Changing a minibinder against a MarR family regulator

The target is a bacterial transcriptional regulator of the MarR family.

Target sequence: MSYESDRINEDIAARLHGAAIRLLRLVRREDVAAGLSAPRLSALSVLVFAGPLSLAELAAAEQVRPPTMSRIVDALVKAGLATRETDARDRRAVRIAATDEGRELLEEGRRRRVRVLAARLAALGPSEQRALARGVELIEQVSRG

Starting binder sequence: MTRRELLEEFRENHREFRRELRELIRSGADPDDEDFERQWWALWIVYDEAQWQIFEAMERVNRDEDDDDDDRRRR

A model of the two together, with the target as the first chain:
Amino acid sequence: MSYESDRINEDIAARLHGAAIRLLRLVRREDVAAGLSAPRLSALSVLVFAGPLSLAELAAAEQVRPPTMSRIVDALVKAGLATRETDARDRRAVRIAATDEGRELLEEGRRRRVRVLAARLAALGPSEQRALARGVELIEQVSRG
Amino acid sequence: MTRRELLEEFRENHREFRRELRELIRSGADPDDEDFERQWWALWIVYDEAQWQIFEAMERVNRDEDDDDDDRRRR
Repeated sequence: MSYESDRINEDIAARLHGAAIRLLRLVRREDVAAGLSAPRLSALSVLVFAGPLSLAELAAAEQVRPPTMSRIVDALVKAGLATRETDARDRRAVRIAATDEGRELLEEGRRRRVRVLAARLAALGPSEQRALARGVELIEQVSRG
Repeated sequence: MTRRELLEEFRENHREFRRELRELIRSGADPDDEDFERQWWALWIVYDEAQWQIFEAMERVNRDEDDDDDDRRRR
């Protein structure tokens, strides 16, 4: 019988849940990514993670009409975050691709979120940092299933 | 996981993000309001991290496939 163990696990879970929410609230999207509107950032992410797409494919992924997507793509191209490229298999086809600058914009946003946490962790002593690292390993283990 | 399965994970993750965003807008959130930005941001950081983790997994698969091609070419 493990009713006491069940109680301890429930307490840990409740505290972990609250801590996770507080950590998410602590990190903020950095100004570089915040300079894009939500539709532009969403479209850019699809191009970075899924690779080059036609306008029709991107519009379908974003669930918007092609003229709306065309305006979003125009804004990304003007900002240097995407390009229109000729398809190597069909020179009449145009594909939209993220630039290195577009990918870097997303990567830098992620890095800035990590740096916010790292700055907070720097206030801990070395033994506390080691204990936290072990805790993070356990959280990763249980969250992967 | 295969390259095809990871590409499907990218797409599924994006569909879920778009679904959550539509629900936020349908709930009457004002896109110009700071509360909307806060809620959008919360959806974004979860989505973005998941996408980067899938992307890193895809890069490992691509390296493995390149190694196999080199072996075949050396024959």

All structures and binding effects here are computed estimates that only experiments could confirm.

Round 1. Would swapping the starting design for the W41N+A50E variant improve binding? Result: Yes, a predicted improvement, and both changes are kept. In the binder's second helix, W41 only grazes target R28, R29 and E30, and the smaller, polar N41 lies just as lightly against target R28, D31 and V32. Position 50, in the same helix, makes no lasting contact either way. Shedding a bulky, underused ring may help, but the contacts do not explain the gain.

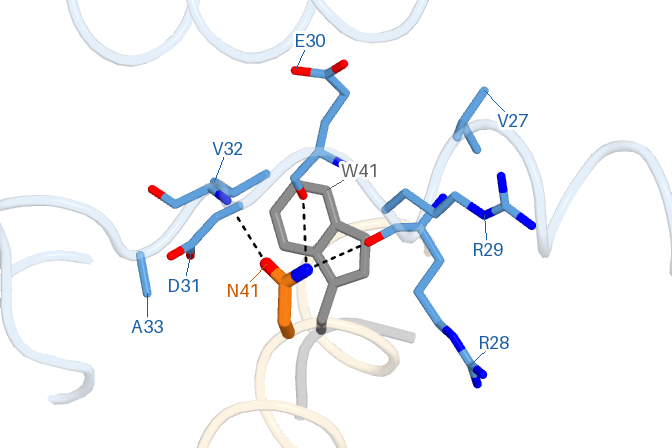
W41N near target R28 to V32, with the old side chain gray, the new one orange and target residues blue. Each close-up shows one of several predicted models, with close polar atoms joined by dashes; a bond that most other predictions lack is treated as absent in the text.

Round 2. Is it true that R22K+N41D+E56S would leave binding unaffected? Result: No, predicted binding drops sharply, so N41 and the other residues stay. In the first helix, R22 hydrogen-bonds to target Q63, which lysine hardly reaches. In the second, D41 settles against target R28, but the short S56 loses the salt bridge E56 makes with target R110. Weaker links on both helices may outweigh the new contact.

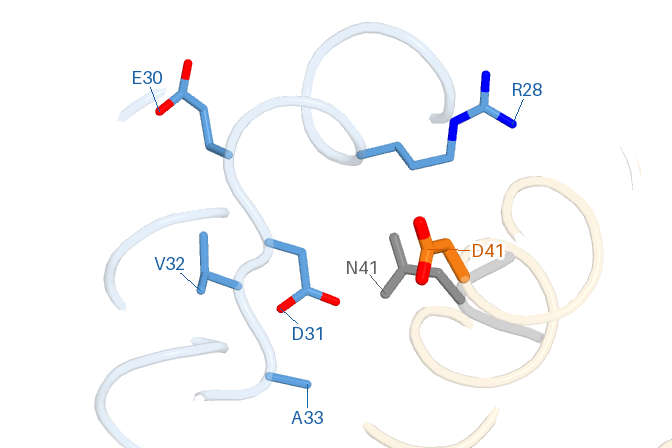
N41D near target R28, D31 and V32.

Round 3. What does D48E+E49R do to the interaction? Result: It is predicted to loosen it greatly, and the variant is discarded. These second-helix acids form salt bridges, D48 with target R113 and E49 with target R110. The variant cannot be placed reliably, so its contacts are unknown. Putting a positive charge opposite the arginines is a plausible cause, though lengthening the acid at 48 could also matter.

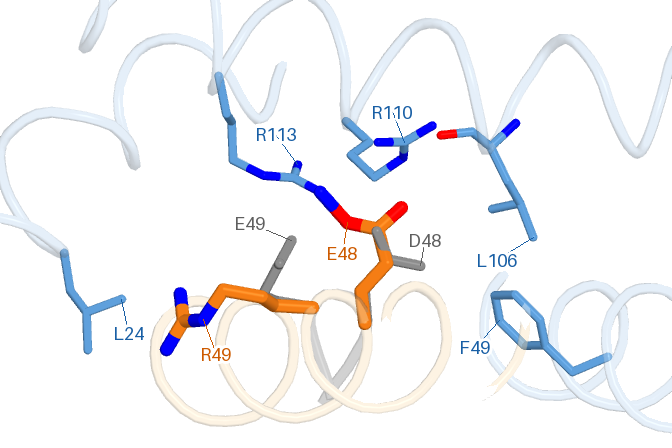
D48E+E49R with target R110 and R113.

Round 4. Is complex formation favored or disfavored by R18K+W44Y? Result: Favored, by prediction, and this becomes the best design so far. In the first helix, K18 keeps arginine's salt bridge with target E62 and hydrogen bond to target S42, though not the bond to the E62 backbone. In the second, Y44 still covers target V32 and L41 but gives up tryptophan's contacts with S45 and L106. Binder Y47 also loses its hydrogen bond to target S45. These losses leave the improvement unexplained.

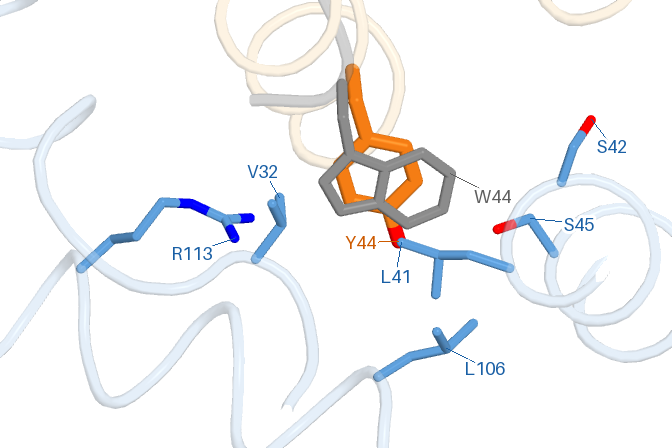
W44Y beside target V32, L41, S45 and L106.

Round 5. True or false: relative to the best design so far, E49N+R74L would favor binding. Result: False; it is predicted to disfavor binding, and is set aside. Neutral N49 loses the salt bridge to target R110 and finds no replacement. Position 74, in the binder's tail, stays clear of the target with either side chain, so the missing charge at 49 is the likelier cause.

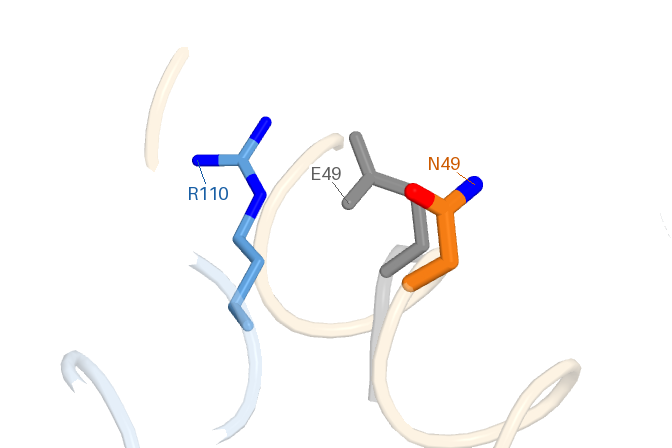
E49N opposite target R110.

Round 6. Does binding get worse or better with H14F+I45M? Result: Much worse, the prediction says, so neither change stays. In the first helix, F14 rests on target V46 and A61 as histidine does, but its nonpolar ring cannot hydrogen-bond to target E62. In the second, flexible M45 keeps target R28 and R113 while trading L24 for V27 and D31. Binder K18 loses its bond to target S42, although Y47 regains its own to target S45. Lost polar pairing and altered packing may both contribute.

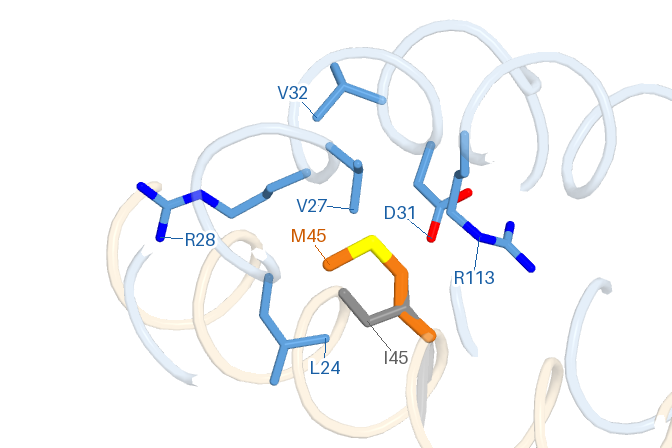
I45M among target L24, V27, R28, D31 and R113.

Round 7. Would swapping the best design so far for R22Y+W40R improve binding? Result: No, a large predicted setback, and we keep the previous design. Y22 loses the hydrogen bond to target Q63. In the second helix, W40 lies against nonpolar target A38 and L41, whereas charged R40 merely brushes A33 and A38. Both positions lose their hold, and a new contact between binder R38 and target R28 apparently cannot compensate.

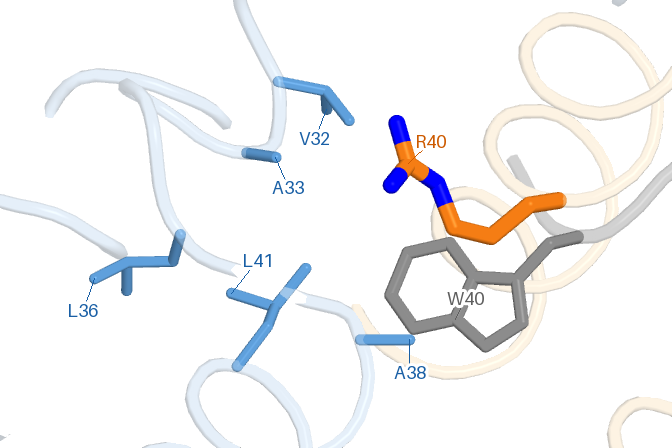
W40R near target A33, A38 and L41.

Round 8. Is it true that F10M+K18M+Y47W would leave binding unaffected? Result: No, computed binding falls steeply, and the variant is dropped. M10, in the first helix, keeps phenylalanine's contact with target F49. M18 lies along target E62 and Q63 but, being uncharged and nonpolar, loses the E62 salt bridge and the S42 hydrogen bond. In the second helix, the larger W47 touches target V46 as well as S45. The lost polar links are the clearest suspect, though the extra bulk may also hurt.

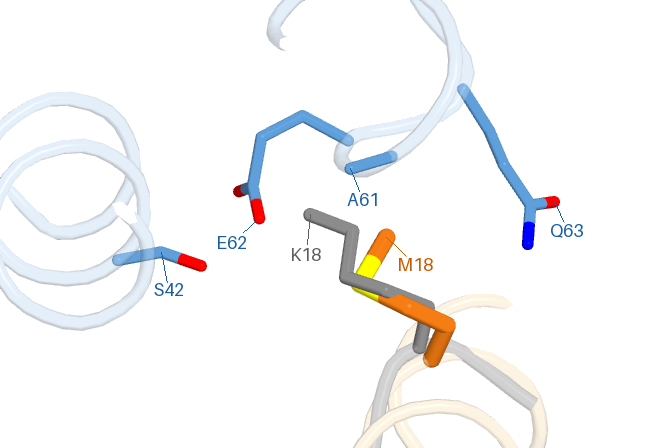
K18M beside target S42, E62 and Q63.

Round 9. What does F10M+F17Y+E56Y do to the interaction? Result: It is predicted to tighten it, and all three changes are carried forward. M10 again meets target F49, so that change is tolerable here. In the first helix, F17 only skims target S42, while tyrosine's added hydroxyl can hydrogen-bond to it, and K18 switches from S42 to the target's E62 backbone. Y56 exchanges the R110 salt bridge for a hydrogen bond to target E107, showing that this bridge can be replaced. Binder E37 gains a bond to the backbone of target A38, and W40 shifts from target L41 to P39. The new hydrogen bonds plausibly help, but no single change can claim the credit.

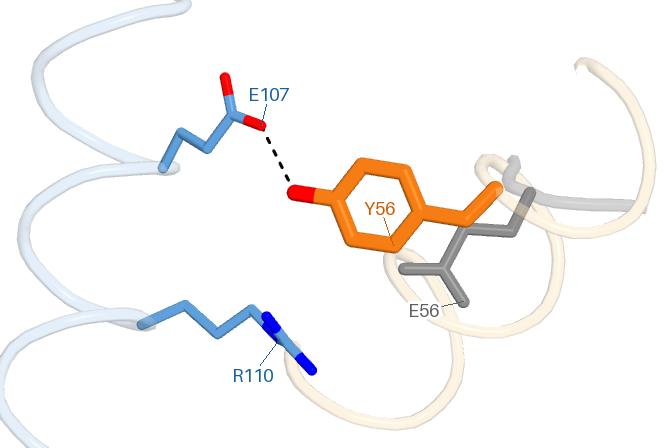
E56Y with target E107 and R110.

Round 10. Is complex formation favored or disfavored by Y17R+Y47K? Result: Strongly disfavored in the prediction, so both tyrosines remain. In the best design so far, Y17 hydrogen-bonds to target S42, while Y47 both leans on and bonds to target S45. No dependable binding arrangement emerges for the variant. Flexible, charged chains may be poor substitutes for rigid rings against these small, neutral serines.

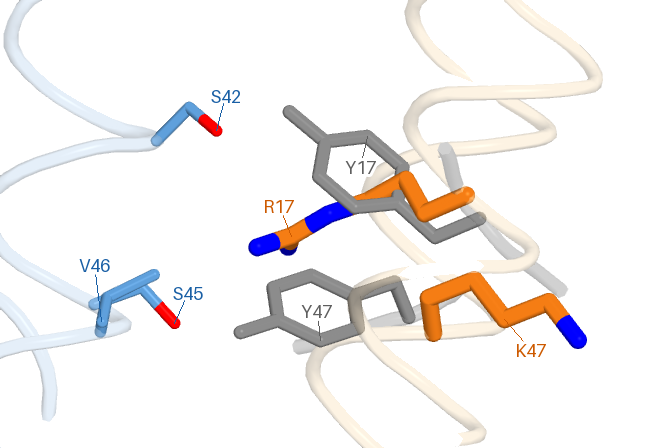
Y17R+Y47K with target S42, S45 and V46.

Round 11. True or false: K18M+Y47W+E49N would favor binding. Result: False; it is predicted to disfavor binding heavily, and is rejected. M18 still touches target E62 but loses the salt bridge and backbone bond. W47 reaches target V46 but gives up the hydrogen bond to S45, and N49 has only glancing contact with target R110 and R113. Binder R38 also comes close to the like charge of target R28. As in round 8, nonpolar contact seems unable to make up for lost polar pairs.

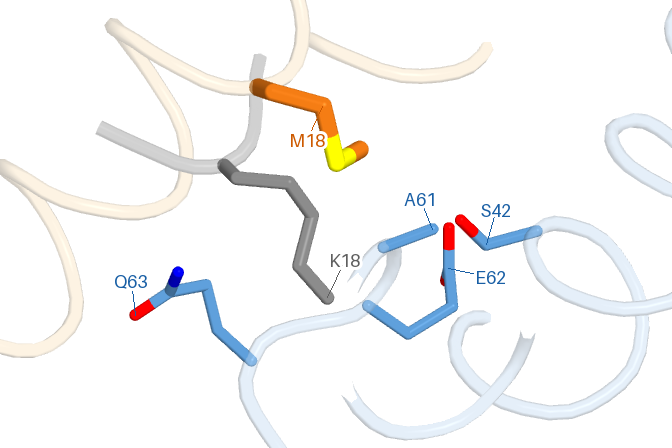
K18M next to target A61, E62 and Q63.

Round 12. Does binding get worse or better with D48N+W52E? Result: Most likely far worse, by computation, and neither change is kept. D48 pairs with target R113, and W52, in the second helix, spreads across target F49, R103, L106, E107 and R110. The variant's placement is too uncertain to read contacts from. Still, asparagine cannot form a salt bridge, and glutamate would put a small, charged group where a broad ring covers a partly nonpolar surface.

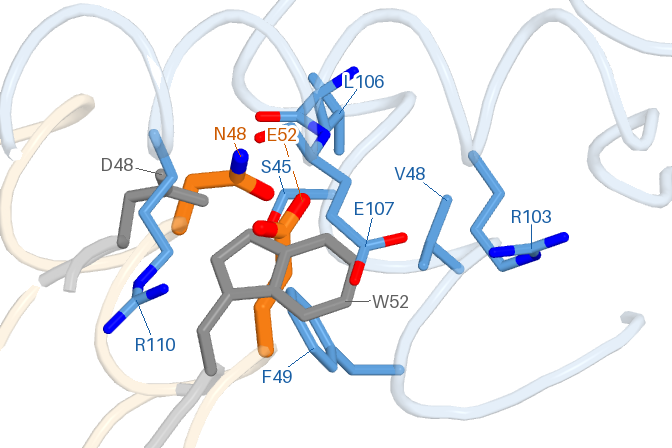
W52E+D48N, with the variant laid onto the earlier design's pose, near target F49, L106, E107 and R110.

Round 13. Would swapping the best design so far for W40Y+W52H improve binding? Result: No, a large predicted setback, so both tryptophans stay. Y40 keeps target A38 and trades P39 for L41. H52 retains target F49 and R110 and hydrogen-bonds to E107, but no longer reaches R103 or L106. Binder Y17 and E37 lose their hydrogen bonds too. Ring size may matter at 52, although the change at 40 prevents a clean test.

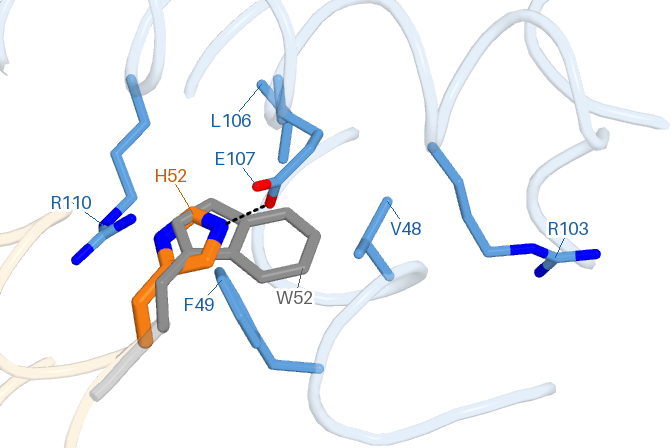
W52H among target F49, R103, L106, E107 and R110.

Round 14. Is it true that K18T+F55L would leave binding unaffected? Result: No, predicted binding drops, and the variant is set aside. Short T18 bonds to the backbone of target A61 instead of pairing with E62, and binder H14 loses its E62 bond as well. In the second helix, L55 preserves phenylalanine's contact with target F49. Binder W40 gains a bond to target S42, but the weakened hold on E62 probably counts for more.

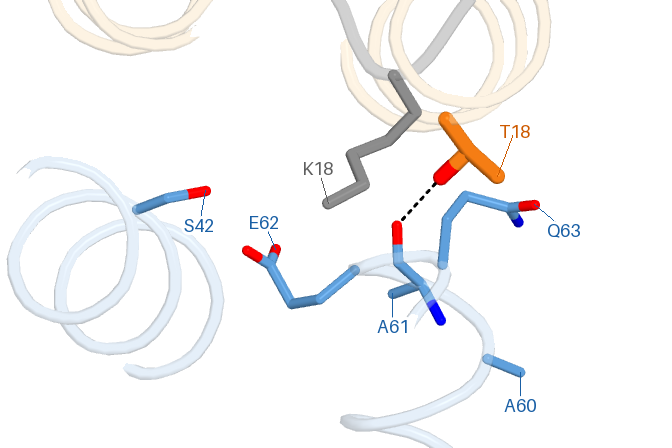
K18T near target A61 and E62.

Round 15. What does E37R+E49D do to the interaction? Result: It is predicted to loosen it, so both glutamates remain. In the second helix, R37 loses the bond to the backbone of target A38 and makes no lasting contact. D49 keeps the negative charge, but the shorter chain pairs with target R113, already the partner of D48, rather than R110. Reach may matter as well as charge at 49, though the loss at 37 could also explain the result.

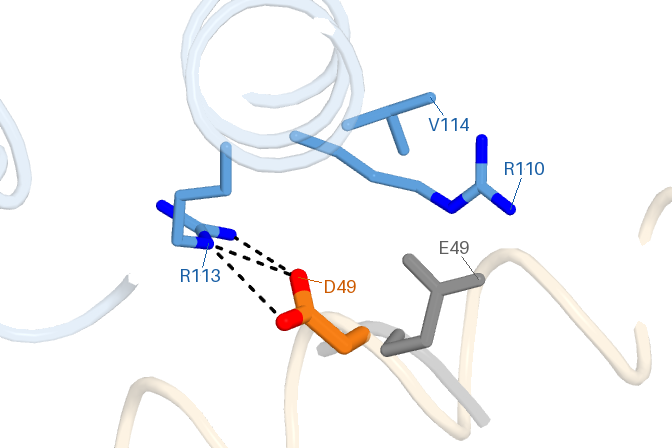
D49 from the E49D change, with target R110 and R113.

Round 16. Is complex formation favored or disfavored by E49R+W52S+Y56F? Result: Strongly disfavored, by prediction, and the variant is discarded. The binder shifts on the target. R49 leaves target R110 for a salt bridge with D31, and tiny S52 retains only R110 from tryptophan's broad footprint. F56, lacking the hydroxyl that bonds to target E107, lies against R110, R111 and V114. The old anchors may be needed to hold the helix in place.

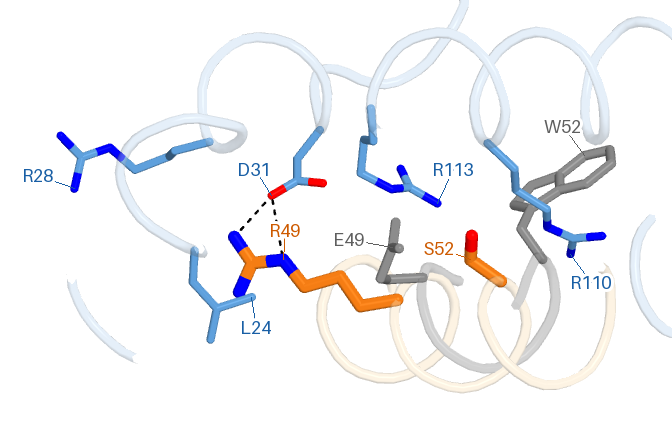
W52S+E49R, with the old binder laid onto the new pose, near target D31, R110 and R113.

The best design overall comes from round 9 and carries F10M+F17Y+R18K+W41N+W44Y+A50E+E56Y. It is predicted to bind far better than the start, with a confidently modelled interface.

Final binder sequence: MTRRELLEEMRENHREYKRELRELIRSGADPDDEDFERQWNALYIVYDEEQWQIFYAMERVNRDEDDDDDDRRRR

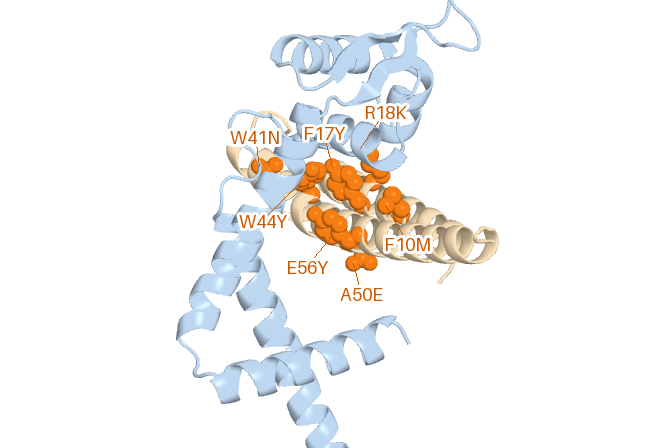
The whole final complex, with the target pale blue, the binder pale orange and side chains that differ from the start as orange spheres.

What does this target want? Since the changes always come in groups, each preference is an inference. On the binder's first helix, the predictions favor polar partners for the target: H14 and a positive residue at 18 for E62, Y17 for S42, and R22 for Q63. On the second, they favor acids, with D48 facing target R113, E49 reaching R110 and E37 bonding to the A38 backbone.

They also favor a broad W52 over target F49 and L106, with binder M10 and F55 flanking that phenylalanine. W40, Y44 and I45 supply nonpolar cover around target A38, L41 and V32, while Y47 and Y56 offer hydroxyls to target S45 and E107. Position 41 does not need a large ring.

The predictions weigh against removing or reversing the charges at 18, 48 and 49, shrinking W52, replacing interface rings with charged chains, and giving up a hydrogen bond for nonpolar contact alone.